# Shaping a nanobody against a bacterial DUF2007 protein

The target, a bacterial DUF2007 domain-containing protein or one domain of it: MLERDLKELLAVEGSLEAEIIKSKLESFAIPVLLQYEAVGRIFGITMNGLGKVKIMVPESFLEEARKVLAE

The starting nanobody (VHH): QVQLVESGGGVVQTGDSLMLSCTVSGHLSRIITMGWFRQTPRKQREFVAAIIDARDRIIYGNSVKGRFTVSRDNAKNMVYLRMNSLKPEDTAVYFCAVSKLILGPDGSFILEKYWGQGTQVTVSS

Co-folded model of the target and the binder:
Amino acid sequence: MLERDLKELLAVEGSLEAEIIKSKLESFAIPVLLQYEAVGRIFGITMNGLGKVKIMVPESFLEEARKVLAE
Amino acid sequence: QVQLVESGGGVVQTGDSLMLSCTVSGHLSRIITMGWFRQTPRKQREFVAAIIDARDRIIYGNSVKGRFTVSRDNAKNMVYLRMNSLKPEDTAVYFCAVSKLILGPDGSFILEKYWGQGTQVTVSS
Repeated sequence: MLERDLKELLAVEGSLEAEIIKSKLESFAIPVLLQYEAVGRIFGITMNGLGKVKIMVPESFLEEARKVLAE
Repeated sequence: QVQLVESGGGVVQTGDSLMLSCTVSGHLSRIITMGWFRQTPRKQREFVAAIIDARDRIIYGNSVKGRFTVSRDNAKNMVYLRMNSLKPEDTAVYFCAVSKLILGPDGSFILEKYWGQGTQVTVSS
């Protein structure tokens, strides 16, 4: 069992912006997992139209990720 | 914080080309996307195209790929959408859009989206 401790870096409305932020962080070798709201994964995405997405990184990368996004 | 003004919309015929322009001003740091969306009366707002980093990487929506081109002029803070081979289904209000990160007082980030007023494009058969 992996003891990776993923933490939320931020949450955004919009899957496009989430994918772009993920791509930027990965270009700095920061691992990223996008976590879609459970309500939206099959049914709620089409109902709500907003596509809320949590951008998750390992705790050890959290400060580096914040610095990358602050530029 | 960011002001967007679109221009270039109008009425054209199927097969025509049209170029939309967007003037971008204000506080332009930490921009995530700079691009175009469109809205028809009966559908939700649809992504068209965006510039996604300083090296001008671009993502296009599937319905416009190969027909539309997005570009920018950094000296003039302008974003453009060149639309070729227009079809009646391209009829929409086109919005220039910018998303950026705002740094909160506690070091957290908030994503904010800015929209222009929109410009109508009508493609006649």

The site centered on a helical stretch of the target carrying L16, E17, I20 and I21, flanked by strand residue V12 and a second helical patch at R66, L69 and A70. Residues are numbered sequentially along each chain, without antibody numbering. Every structure and outcome here is a computer prediction, untested by experiment.

Each variant was compared with the baseline, the best design up to that point. Substitutions always refer to the nanobody.

## The CDR loops against the target's helices

The first variant, L101F, replaced a CDR3 leucine that rested on target L69. The calculation disfavored it and found no reliable binding arrangement. The aromatic ring may have been too bulky for the space beside L69.

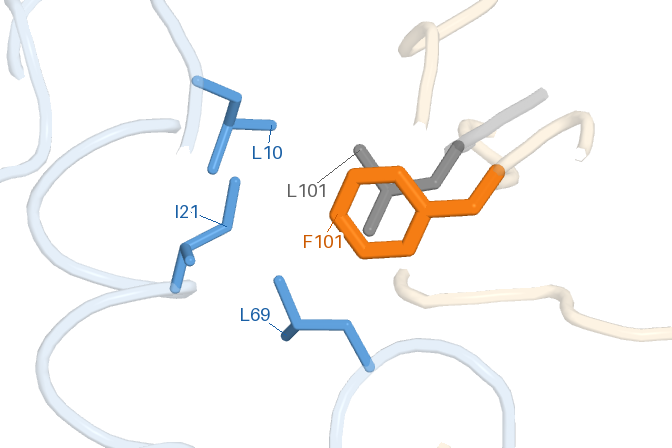
L101F near target L10, I21 and L69, with the old side chain in gray, the new one in orange and target residues in blue. The close-ups each come from a single predicted structure, whose polar contacts are dashed; only those that persist from model to model count as bonds in the text.

I32E altered a CDR1 isoleucine that lay against target I20 and I21. It was disfavored, and the model could not place the nanobody with confidence. Glutamate probably suited neither this nonpolar surface nor the negative charge of target E17 nearby.

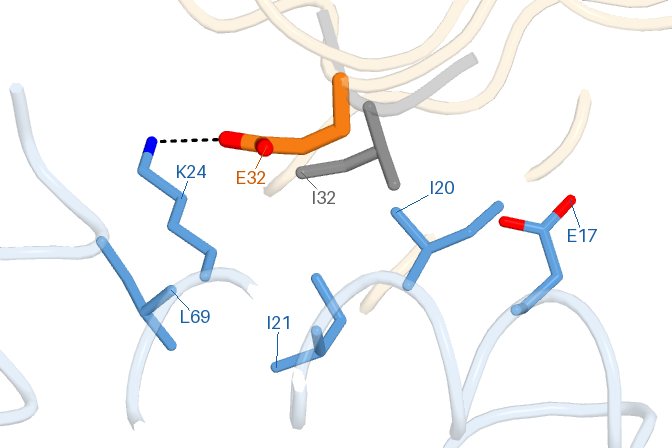
I32E with target E17, I20, I21 and K24.

L101I exchanged the leucine on target L69 for its isomer. This too was disfavored, leaving the complex uncertain. Isoleucine has the same volume but branches closer to the backbone, so shape seemed to matter here as well as hydrophobicity.

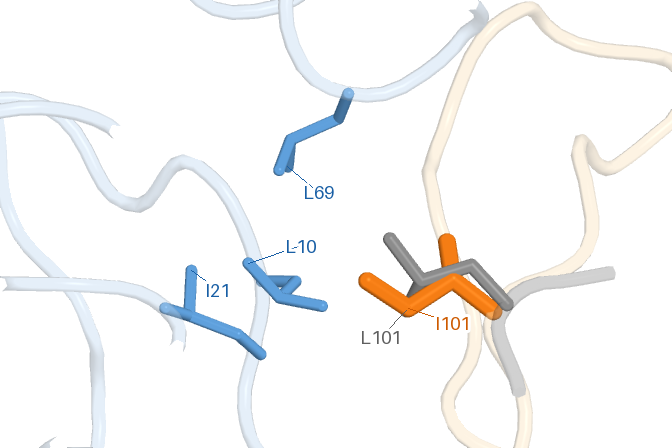
L101I beside target L10, I21 and L69.

In CDR2, I52S changed an isoleucine that touched target I20. The calculation favored it, and it became the baseline. Serine kept the I20 contact, while nanobody R57 gained a hydrogen bond to target S23 and nanobody F109 reached target L10. Framework residue F47 lost its contact with target L16. The smaller side chain may have let the nanobody settle differently on the helix.

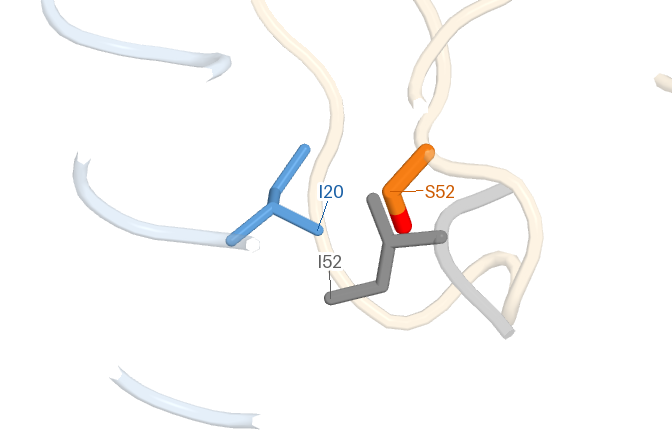
I52S next to target I20.

R30W and I32P came together in CDR1. R30 had touched target A70 and hydrogen-bonded to its backbone, and I32 now lay against target E17 and I20. The pair was strongly disfavored, with no dependable model of the complex. Losing arginine's hydrogen bond or constraining the loop with proline could each have been responsible.

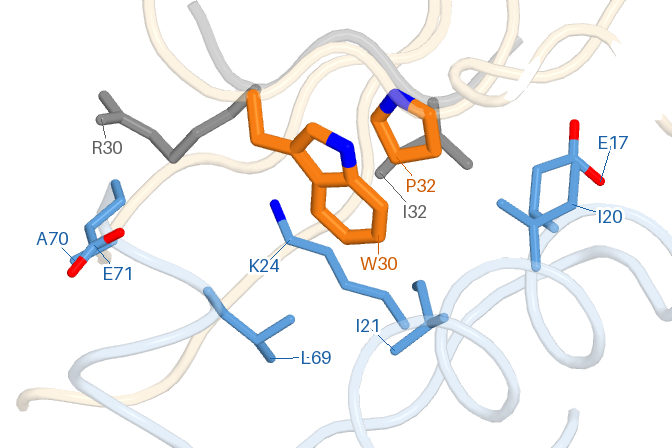
R30W and I32P among target E17, I20, I21, K24 and A70.

## CDR3 and its neighbors around target E17

L111E replaced a CDR3 leucine that contacted target V12 and E17. The calculation disfavored it heavily and gave no trustworthy binding geometry. The substitution likely removed nonpolar cover from V12 while setting one negative charge against another.

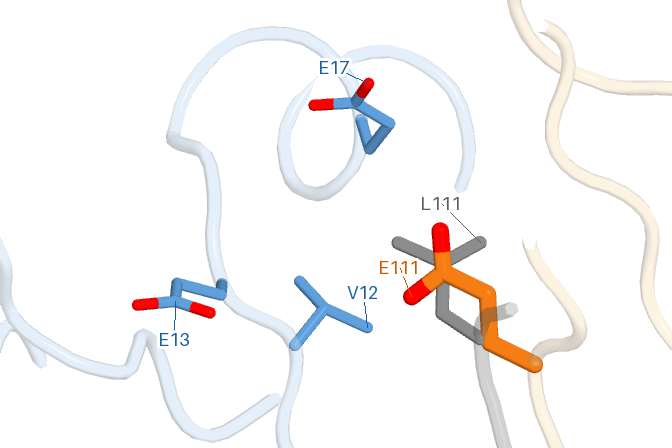
L111E, laid onto the baseline's pose, with target V12, E13 and E17.

K113R changed the CDR3 lysine that formed a salt bridge with target E17. The calculation was essentially indifferent, so the baseline kept lysine. Arginine made the same salt bridge, suggesting that either positive side chain served in this setting.

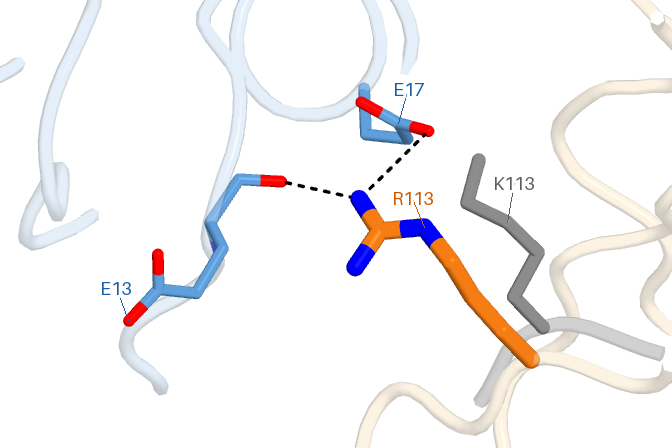
K113R facing target E13 and E17.

The next variant combined S52G, at the serine touching target I20, with L101N, at the leucine on target L69. It was strongly disfavored, and its placement on the target was unresolved. A polar asparagine in place of leucine fitted the earlier sensitivity of position 101, but glycine could also have loosened CDR2.

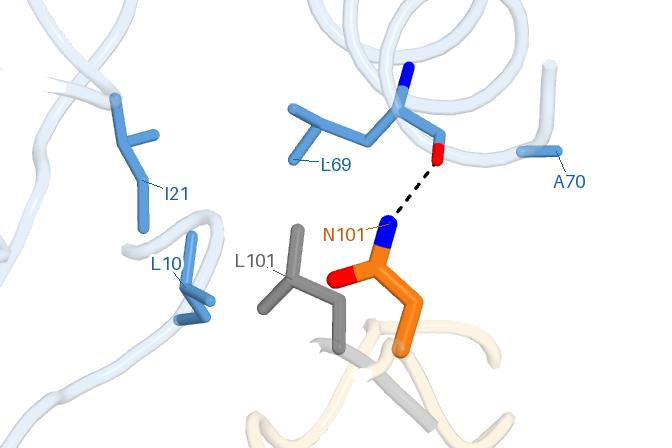
L101N with target L10, I21, L69 and A70.

L111W and K113A altered both the leucine on target V12 and E17 and the lysine paired with E17. The calculation disfavored this variant by a wide margin, and no convincing complex emerged. Alanine could not form the salt bridge, and tryptophan may have been too large, but their effects could not be separated.

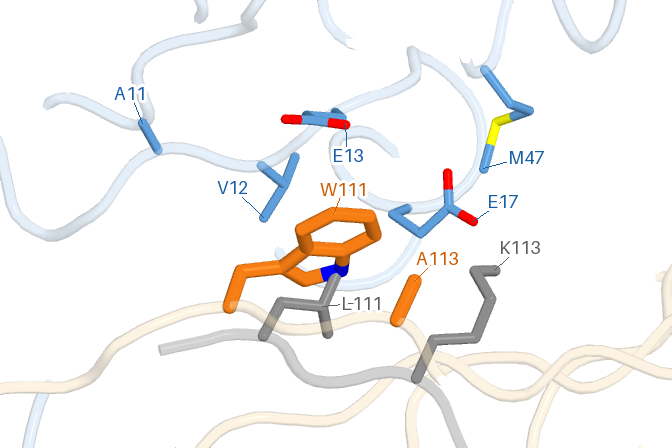
L111W and K113A near target V12, E13 and E17.

## The helix face at target L16, E17 and I20

I32H put histidine in place of the CDR1 isoleucine on target E17 and I20. It was disfavored, with no well-defined binding mode. A flat, polar ring was probably a poor replacement for an aliphatic side chain.

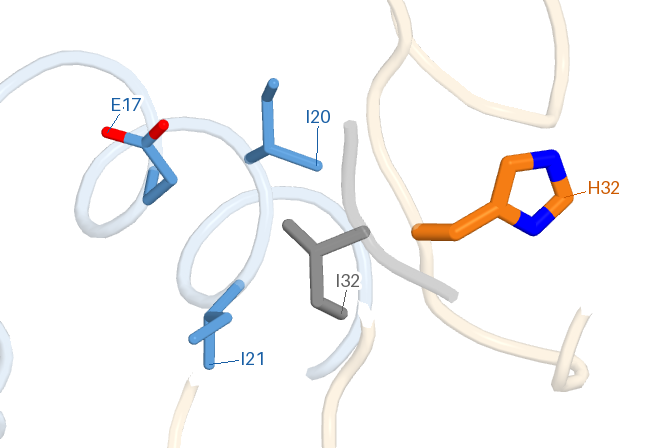
I32H against target E17, I20 and I21.

In CDR2, I59L changed an isoleucine resting on target L16. It was neither favored nor disfavored to any clear degree and was not carried forward. Leucine kept the L16 contact, although nanobody F109 no longer reached target L10. Position 59 appeared to accept either branching pattern.

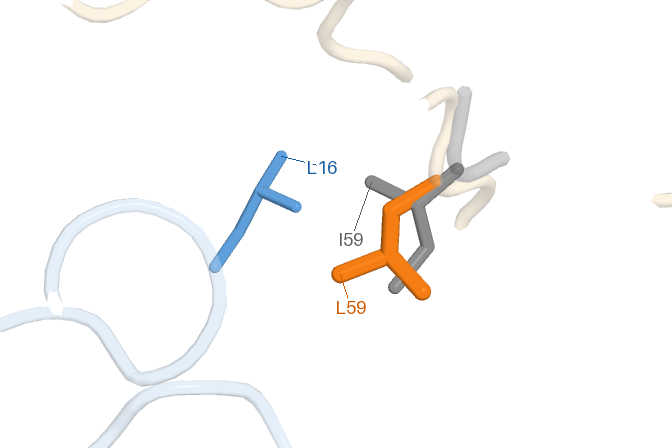
I59L beside target L16.

I32F placed phenylalanine where isoleucine met target E17 and I20. The calculation strongly disfavored it and could not settle on an arrangement. Together with the histidine result, this suggested that a ring fitted poorly here even when it was nonpolar.

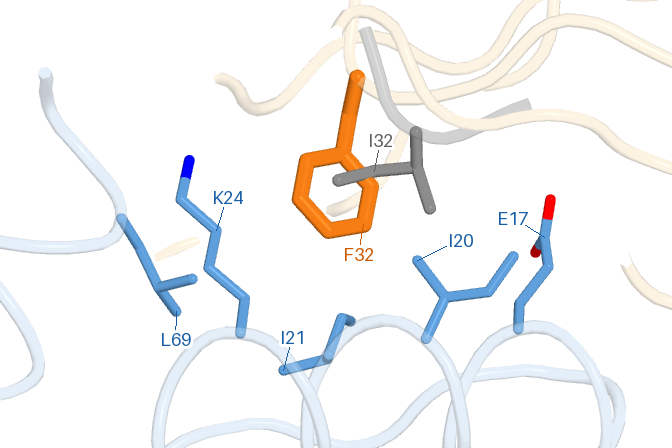
I32F with target E17, I20, I21 and K24.

S99D replaced a CDR3 serine that hydrogen-bonded to target E17. It was sharply disfavored, and the predicted complex was unreliable. Aspartate normally cannot donate that hydrogen bond, and its charge would be expected to repel E17.

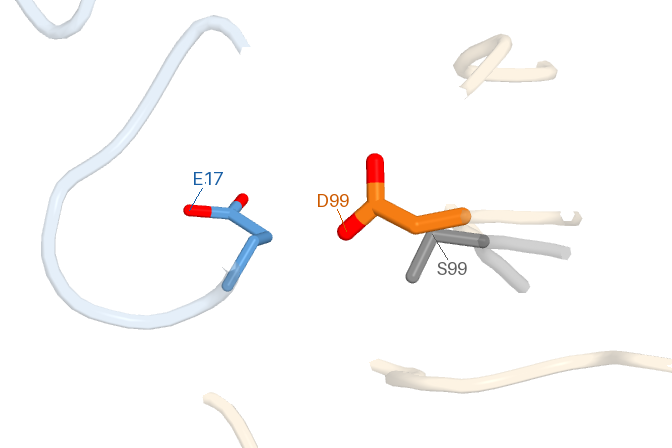
S99D next to target E17.

I32A shortened the isoleucine on target E17 and I20, and was paired with L103I, at a CDR3 leucine with no consistent target contact. The calculation came down heavily against the pair, offering no credible placement. Lost packing at position 32 was a plausible cause, though an effect of L103I on the loop could not be excluded.

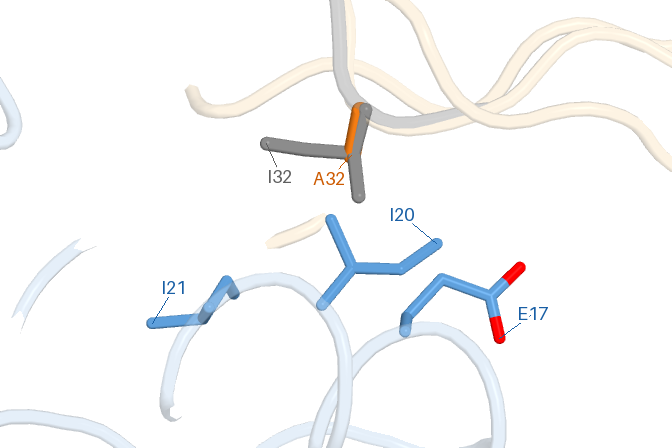
I32A near target E17, I20 and I21.

## The patch at target R66, L69 and A70

F109D changed a CDR3 phenylalanine that spanned target L10, R66, L69 and A70. It was disfavored. Aspartate only grazed those residues. Nanobody R30 moved its hydrogen bond from the backbone of target A70 to that of L69, and nanobody F47 picked up target N48. Despite the positive charge of R66, the patch seemed to need nonpolar coverage more than an opposite charge.

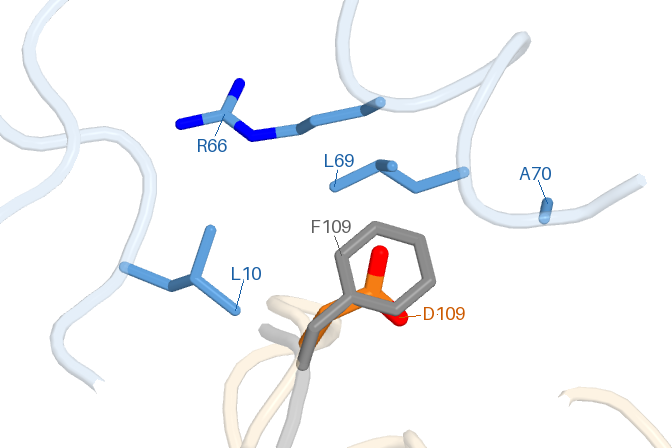
F109D with target L10, R66, L69 and A70.

I32L and F109I were introduced together, at the isoleucine on target E17 and I20 and at the phenylalanine over target L10, R66, L69 and A70. The calculation favored the pair, and both entered the baseline. L32 contacted target E17 and I21, while I109 kept R66, L69 and A70 but not L10. Elsewhere, nanobody R57 gained target L16 and nanobody L103 gained target A70, while nanobody S52 lost target I20. Two medium-sized aliphatic side chains may have seated the loops better, but neither could be credited alone.

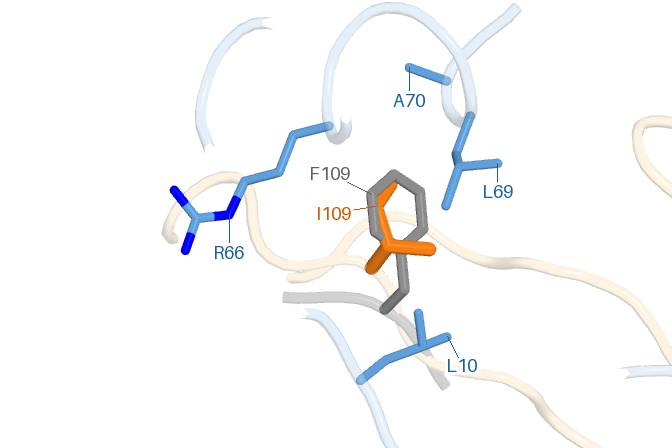
F109I beside target L10, R66, L69 and A70.

G107L and I109V changed a CDR3 glycine that only brushed target R66 and the isoleucine covering target R66, L69 and A70. This variant was disfavored. L107 still scarcely reached R66, and V109 retained only L69. Valine may have been too short for the patch, or the loop may have needed glycine's flexibility.

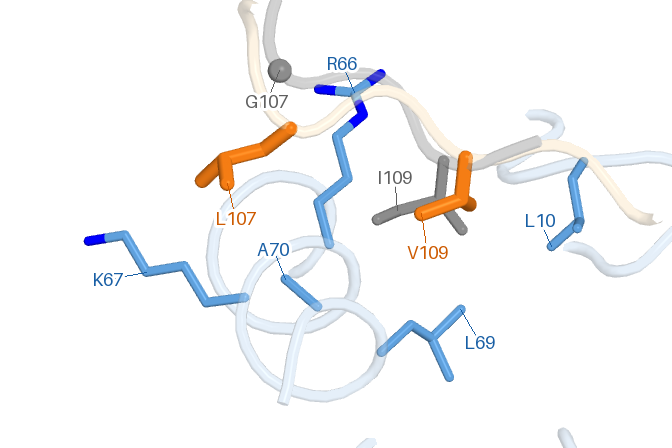
G107L and I109V near target R66, K67, L69 and A70.

## The strand edge at target V12 and E13

K113R was tried again, now in a baseline carrying L32 and I109, where the lysine still paired with target E17. This time the calculation favored it, and it was kept. Arginine preserved the salt bridge and added a hydrogen bond to the backbone of target E13. Nanobody L32 also gained target I20, and nanobody F47 gained target L50. The intervening substitutions may have positioned arginine to use its extra hydrogen-bond donors, so a change that was neutral in one background became useful in another.

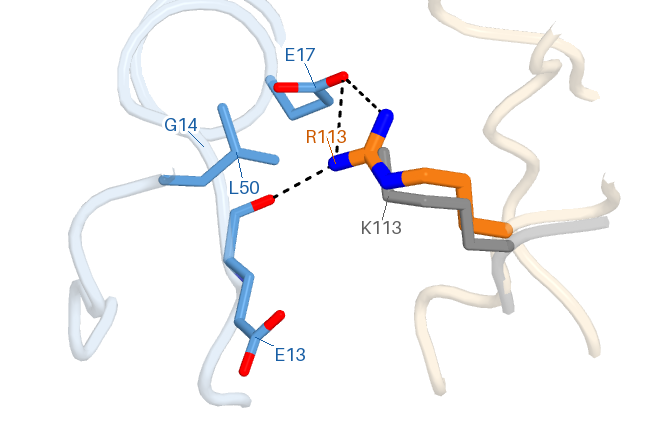
K113R with target E13, G14, E17 and L50.

L111F replaced the leucine on target V12 and E17. Favored by the calculation, it became the baseline. Phenylalanine kept both contacts and extended to target E13. The contacts just gained by nanobody L32 and F47 were lost, as was the hydrogen bond from nanobody S99 to target E17. The ring's broader nonpolar coverage may have outweighed those losses. The earlier tryptophan variant had not ruled out aromatics here, since it had also removed the salt bridge at position 113.

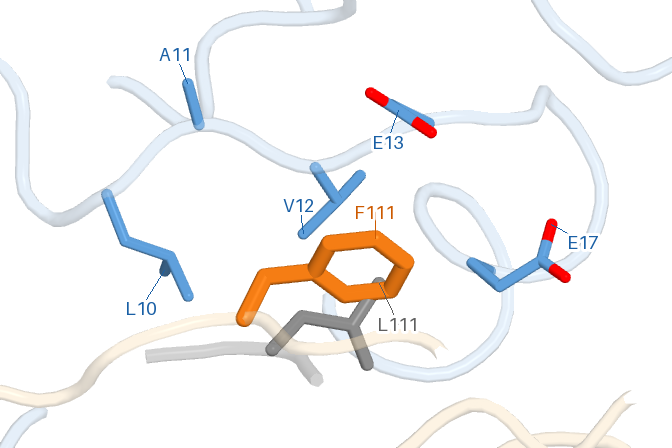
L111F against target A11, V12, E13 and E17.

## The assembled interface

The best design overall carried I32L, I52S, F109I, L111F and K113R: QVQLVESGGGVVQTGDSLMLSCTVSGHLSRILTMGWFRQTPRKQREFVAAISDARDRIIYGNSVKGRFTVSRDNAKNMVYLRMNSLKPEDTAVYFCAVSKLILGPDGSIIFERYWGQGTQVTVSS

The calculation strongly favored it over the starting nanobody and modelled its interface with confidence.

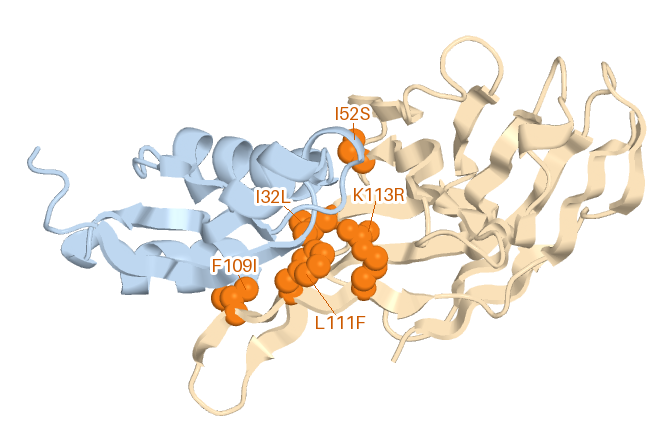
The whole final complex, with the target in pale blue, the nanobody in pale orange and side chains that differ from the start as orange spheres.

The predictions favored nonpolar side chains of closely matched size and shape. In the final model, nanobody L101 lay on target I21 and L69, and nanobody L32 on target E17 and I21. Nanobody I109 covered target R66, L69 and A70, while nanobody F111 spread over target V12, E13 and E17. A small serine at position 52 was preferred to isoleucine beside target I20, and position 59 accepted isoleucine or leucine against target L16.

Around the target's glutamates, the predictions favored positive charge and hydrogen-bond donors. Nanobody R113 formed salt bridges with target E13 and E17 and bonded to the E13 backbone, and nanobody T33 hydrogen-bonded to E17. At the other end of the site, nanobody R30 held the backbone of target A70.

The substitutions to avoid, according to the calculation, were acidic residues at nanobody positions 32, 99, 109 and 111, rings at 32 and 101, and even isoleucine in place of leucine at 101.